The target is a BTB domain-containing protein from Mycenaceae.

Target sequence: MSSPPAKRQRTEDAPITRSEIWKRDGSVVLQAANTRFRVHWSILEQSSTVFRYMQALSRPADQPSVDGCPVVEISADPRDVEQLLNALYIPTFLSQKALPLPTVGSLIRLGRKYQFKDLFDSAVARLTDEYPITLEDFDAVRG

Starting nanobody, numbered sequentially along the chain: DVQLVESGGGLVQPGGSLRLSCAASESILRHWFMAWYRQGPGEQRELVAVINSSGNTAYADSVKGRFTISRDNAKNMVYLLMSNLRPEDTAVYYCNRLADDPWGQGTQVTVSS

The predicted pose of the binder on its target:
Amino acid sequence: MSSPPAKRQRTEDAPITRSEIWKRDGSVVLQAANTRFRVHWSILEQSSTVFRYMQALSRPADQPSVDGCPVVEISADPRDVEQLLNALYIPTFLSQKALPLPTVGSLIRLGRKYQFKDLFDSAVARLTDEYPITLEDFDAVRG
Amino acid sequence: DVQLVESGGGLVQPGGSLRLSCAASESILRHWFMAWYRQGPGEQRELVAVINSSGNTAYADSVKGRFTISRDNAKNMVYLLMSNLRPEDTAVYYCNRLADDPWGQGTQVTVSS
Repeated sequence: MSSPPAKRQRTEDAPITRSEIWKRDGSVVLQAANTRFRVHWSILEQSSTVFRYMQALSRPADQPSVDGCPVVEISADPRDVEQLLNALYIPTFLSQKALPLPTVGSLIRLGRKYQFKDLFDSAVARLTDEYPITLEDFDAVRG
Repeated sequence: DVQLVESGGGLVQPGGSLRLSCAASESILRHWFMAWYRQGPGEQRELVAVINSSGNTAYADSVKGRFTISRDNAKNMVYLLMSNLRPEDTAVYYCNRLADDPWGQGTQVTVSS
């Protein structure tokens, strides 16, 4: 008959949210912190050595699933993940005349971390060509 | 809170062998994947070998057939046995969970006559 009282909310208990990047025919759900993105293994592994290994060595029995897709937790800022996925899924994203520096930073961080080599090289070229910042300078201020 | 500690590097002649060791906490070793990376001078870290929690392995083409990754969960260790070493294998070698931050100090491997 009665409903339980409202629970105390904590930061680590924050609800899982779904990104606008949610491909209807996706094959994997990436989870960064409390944000989920539904995307394709084929897109990720085509461009990333790390994701190629993840796909090849994943054990389905040990992974949770959502909507028939395995959920893969990744240690990344969801805002950075969003920029990375935009670069992978939007054909003209990297054709923009001047990417904002925060976006270039996202692509450098995740391009290096997940070994998206071509994307990383492109982002570094943007950093050095369009801003007075070298990769060494960028790395020195990164926390 | 136990970090990764790489060891076993050194100076070795071409064709030689080395065994790298990685001491890691139990919580780190429960991760799905452990990996060895290497970074040569002026280069980005390159993924070299991966092992999952069941012992299945995968290797970069450049080291396939020469390097073997293994793990000993009872000792909280991950190993990289490197055989038939070449000058281009010269790098700082790092152990980590696949695609994680932060990194340890690494261990230097130098292949030189």

All structures and binding outcomes here come from computation, not measurement.

N52W with Y59S: predicted binding deteriorates sharply versus the reference, the best design so far, which is the starting nanobody. In CDR2, Asn52 hydrogen-bonds to the backbone of target Leu57, and Tyr59 uses its own backbone to bond with target Tyr53. The variant has no reliable pose. Tryptophan may be too bulky for asparagine's place, but the paired replacements leave the cause open.

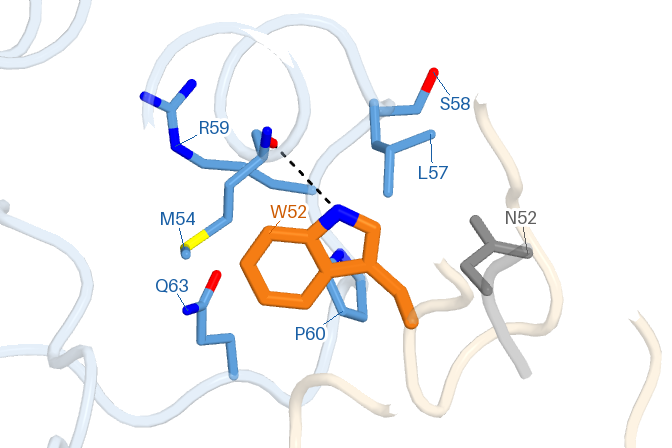
N52W near target Leu57, Ser58 and Arg59, with the old side chain gray, the new one orange and target residues blue. Throughout, dashed lines are the polar contacts of just the one model drawn; some don't hold up in repeat predictions, and the text doesn't count them.

In terms of predicted binding, S54G with N56R leaves the binder on par with the reference. CDR2 position 54 makes no lasting contact either way. Asn56 only grazes target Leu57, while arginine lies against target Arg59, where charge repulsion may offset the added packing. The reference stays.

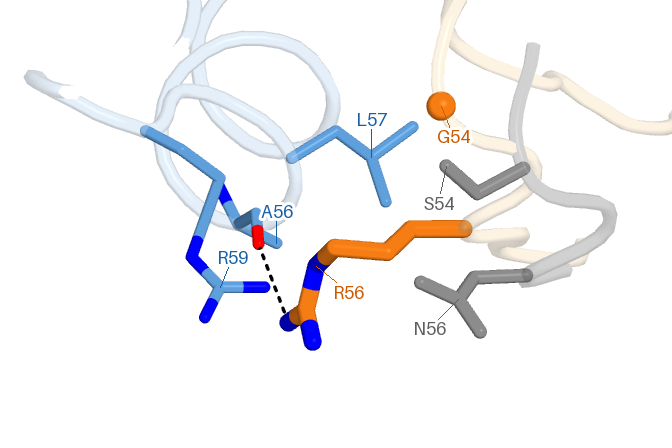
S54G and N56R near target Ala56, Leu57 and Arg59.

Modelled engagement of the target by the F33R and Y59S variant wanes. Phe33 in CDR1 rests on target Met54 and Leu57, a hydrophobic surface suited to its ring, whereas charged arginine only brushes target Met54 and Val72. Ser59 keeps the backbone bond to target Tyr53, so the lost ring is the likelier cause.

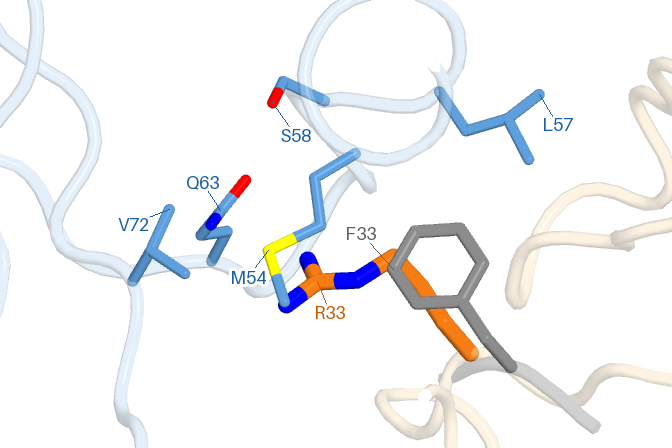
F33R near target Met54, Leu57 and Val72.

My read on L98V with A99V is a large loss in predicted affinity. In CDR3, Leu98 sits against target Val50 and Met54, and Ala99 against target Tyr114. With valine at both positions, no dependable pose emerges. One side chain shortens while the other grows, and either could upset the fit.

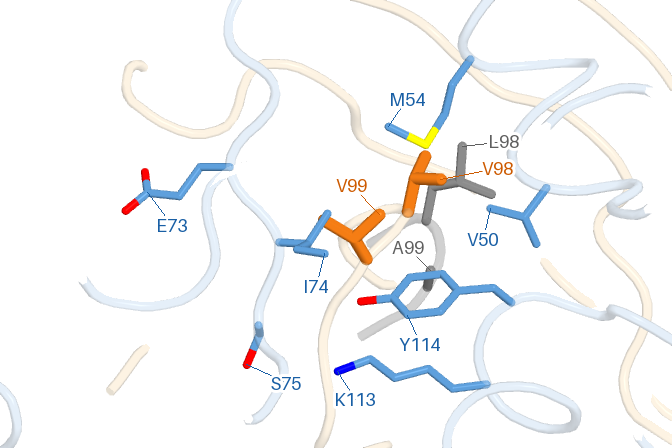
L98V and A99V near target Val50, Met54 and Tyr114.

S53R with L98N: computed binding falls far below the reference. Ser53 in CDR2 has no stable contact to lose, but Leu98 gives up a hydrocarbon side chain suited to target Val50 and Met54. A polar amide plausibly fits that patch poorly, although the pose is too uncertain to show this and the arginine may also contribute.

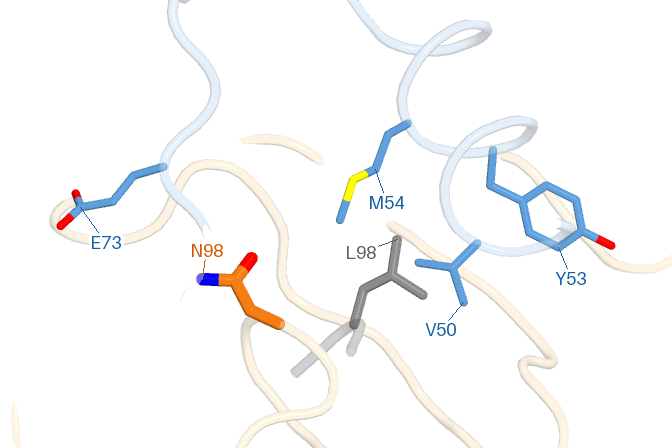
L98N near target Val50, Tyr53 and Met54.

For binding the target, D100F is predicted to make the binder superior to the reference. Asp100 in CDR3 hardly reaches target Ser75 and Lys113. Phenylalanine lies along target Glu73, Ile74 and Ser75, and binder Asp101 gains a backbone hydrogen bond to that serine. The ring probably buries more surface while removing a negative charge near Glu73. This design becomes the reference.

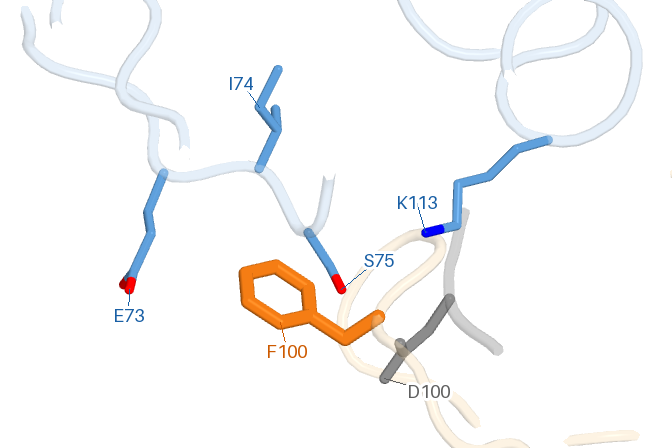
D100F near target Glu73, Ile74, Ser75 and Lys113.

Predicted engagement by the L29S and S53T variant intensifies. Position 29 in CDR1 has no lasting contact before or after, and position 53 loses a faint touch on target Pro60, so their own contacts do not explain the gain. Binder Trp32, however, now bonds to the backbone of target Leu57 and meets target Arg59 and Asp62, while Asp101 loses its backbone bond. The effect may be indirect, through loop shape. Both replacements enter the reference.

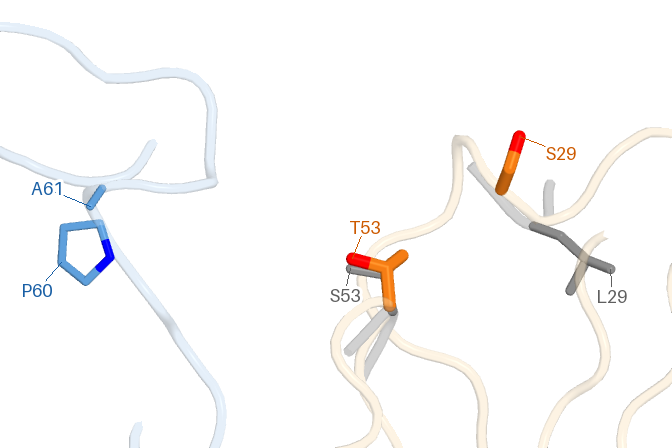
L29S and S53T with target Pro60 and Ala61.

For W32G with N56S, I read the prediction as a large drop in affinity. Glycine in CDR1 gives up Trp32's bond to target Leu57 and its packing on target Arg59, Asp62 and Gln63. Ser56 loses the hydrogen bond that Asn56 now makes to Arg59. Binder Arg97 also loses the salt bridge it has formed with target Glu73, and Phe100 loses some packing, suggesting that the disruption spreads to CDR3.

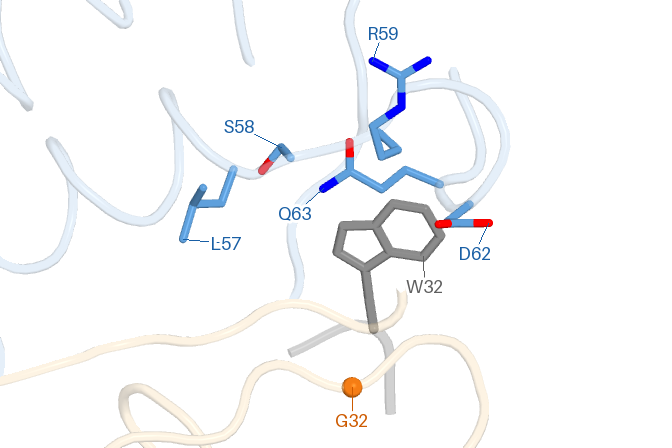
W32G near target Leu57, Arg59, Asp62 and Gln63.

I51V with L98V: predicted binding holds steady versus the reference, which is retained. Either residue at CDR2 position 51 just skims target Leu57. Val98 keeps target Met54 but no longer reaches target Val50, while binder Phe33 picks up target Val72. A smaller hydrophobic residue thus seems tolerable at 98. This casts suspicion on A99V in the earlier pair, though the background has since changed.

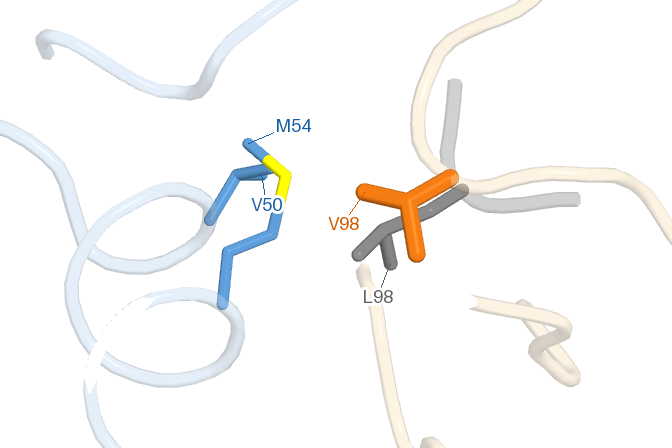
L98V near target Val50 and Met54.

In terms of modelled binding, F33E with V50P makes the binder far inferior to the reference. Glu33 scarcely touches target Met54 and loses target Leu57. In CDR2, Val50 covers target Tyr53 and Leu57, but proline keeps only the leucine. The pose moves, and binder Trp32 loses much of its hold. A charge on a hydrophobic patch and a proline-constrained backbone could both be responsible.

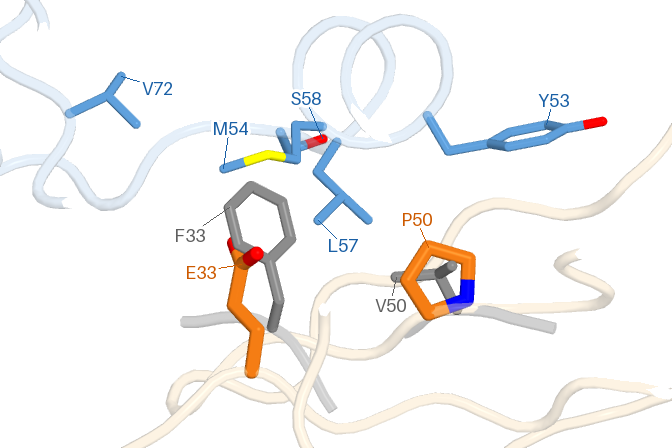
F33E and V50P near target Tyr53, Met54 and Leu57.

Computed engagement by the F100V variant wanes steeply. Valine retains target Ser75 but falls short of target Glu73 and Ile74. The salt bridge from binder Arg97 disappears, as does Trp32's hydrogen bond. Since this replacement comes alone, it suggests that hydrophobicity is not enough at position 100, where the ring's size and shape appear to matter.

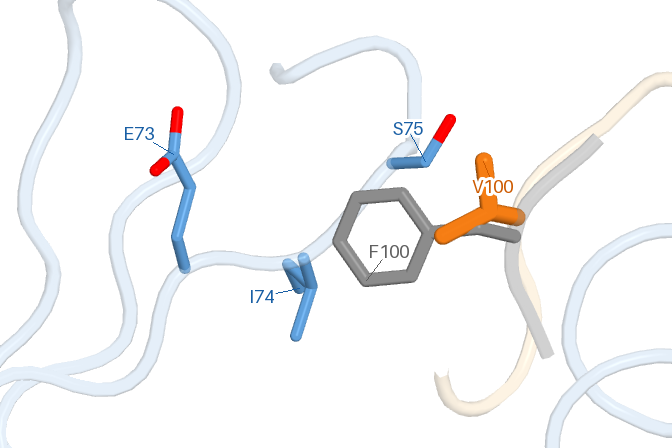
F100V near target Glu73, Ile74 and Ser75.

My reading of F33I with R97Q is that predicted affinity drops substantially. Isoleucine keeps target Leu57 but lets go of target Met54. In CDR3, neutral glutamine cannot reproduce Arg97's salt bridge to target Glu73 and finds no lasting partner. The binder shifts and Trp32 loses contacts, with no way to divide the cost between the replacements.

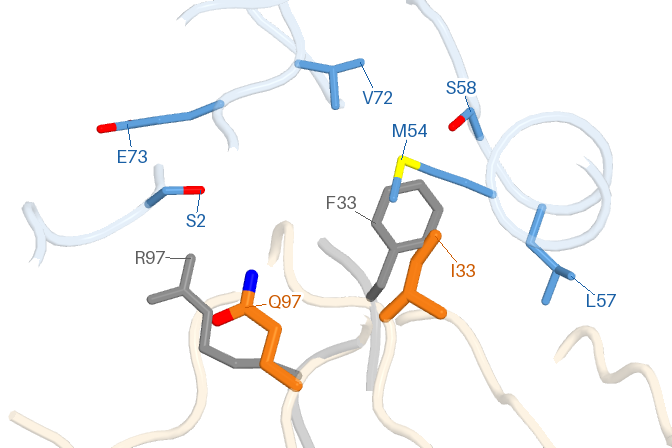
F33I and R97Q near target Met54, Leu57 and Glu73.

H31F with W32Y: predicted binding improves over the reference. CDR1 position 31 stays clear of the target. Tyr32 keeps tryptophan's bond to the target Leu57 backbone and its packing on target Asp62 and Gln63, and adds a bond to the target Arg59 backbone. Its hydroxyl, which can both donate and accept hydrogen bonds, may suit this loop, though an indirect effect of Phe31 remains possible. Binder Ser54 also bonds to Asp62, and Asp101 regains target Ser75. Both replacements join the reference.

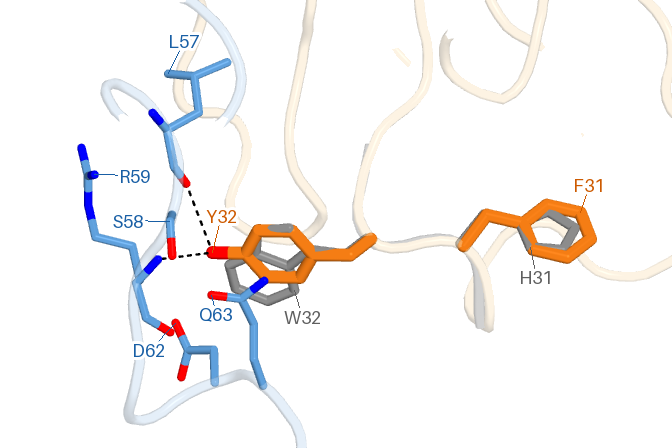
H31F and W32Y, with target Leu57, Arg59, Asp62 and Gln63.

As for binding the target, F33Q with R97L is expected to leave the binder far inferior to the reference. Gln33 retains target Met54 but loses target Leu57, and uncharged Leu97 abandons target Glu73. Binder Phe100 and framework Leu47 also lose packing. Once again, the loss of the ring and the salt bridge together probably explains the decline.

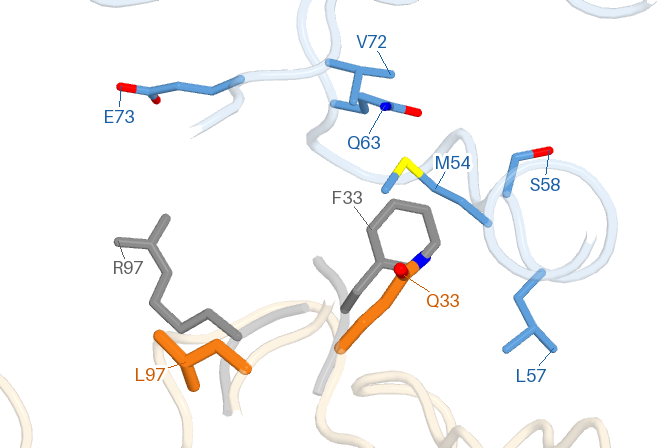
F33Q and R97L near target Met54, Leu57 and Glu73.

Predicted engagement by the Y32E and R97K variant weakens. Glu32 packs against and bonds to target Gln63 but forfeits tyrosine's bonds to the target backbone, and its charge may sit poorly near target Asp62. Lys97 remains positive yet makes no stable contact with target Glu73, hinting that arginine's reach and geometry matter. New bonds from binder Gln44 and Ser54 to target arginines apparently do not compensate.

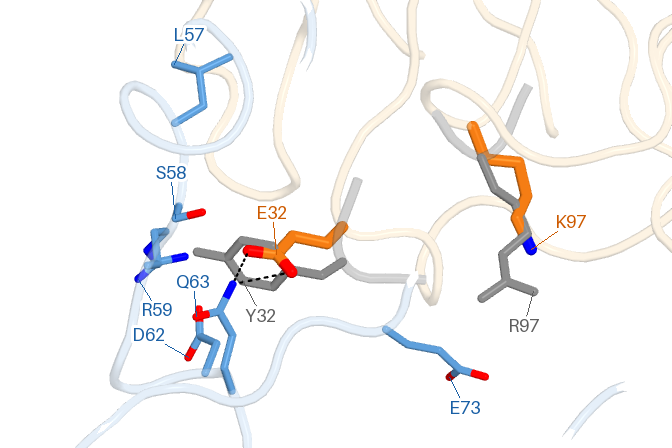
Y32E and R97K near target Asp62, Gln63 and Glu73.

The best design carries L29S, H31F, W32Y, S53T and D100F. It has a confidently modelled interface and is predicted to bind far better than the start.

Final sequence: DVQLVESGGGLVQPGGSLRLSCAASESISRFYFMAWYRQGPGEQRELVAVINTSGNTAYADSVKGRFTISRDNAKNMVYLLMSNLRPEDTAVYYCNRLAFDPWGQGTQVTVSS

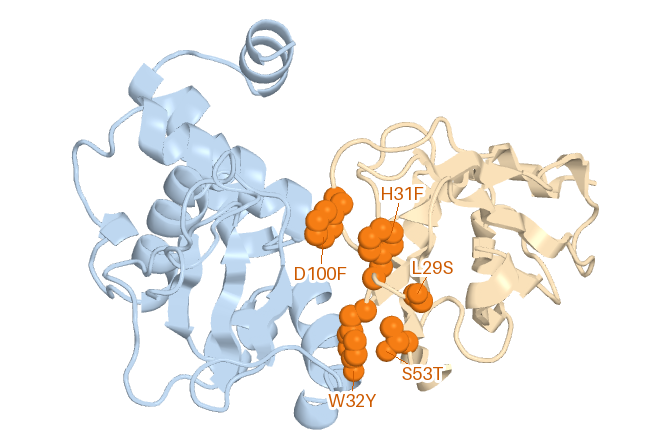
The final complex, with the target pale blue, the binder pale orange and side chains that differ from the start as orange spheres.

The predictions favor hydrophobic cover over target Val50, Tyr53, Met54 and Leu57, supplied by binder Phe33, Leu47, Val50 and Leu98, with valine apparently tolerated at 98. They also favor an aromatic residue on either side: Tyr32, bonding to the backbone of the target's Leu57 to Arg59 stretch, and Phe100, lying along target Glu73 to Ser75. Only at position 100 is the preference isolated by single replacements.

Among polar contacts, the best model pairs binder Arg97 with target Glu73, Asp101 with target Lys113, Ser54 with target Asp62, and Asn52 with the target Leu57 backbone. Binder Ala99 fits against target Lys113 and Tyr114 and is probably best kept small.

The predictions disfavor aspartate or valine at binder position 100. With less certainty, because the replacements come in pairs, they also argue against giving up Phe33 or Arg97, and against glycine or glutamate at 32, proline at 50, tryptophan at 52 and asparagine at 98.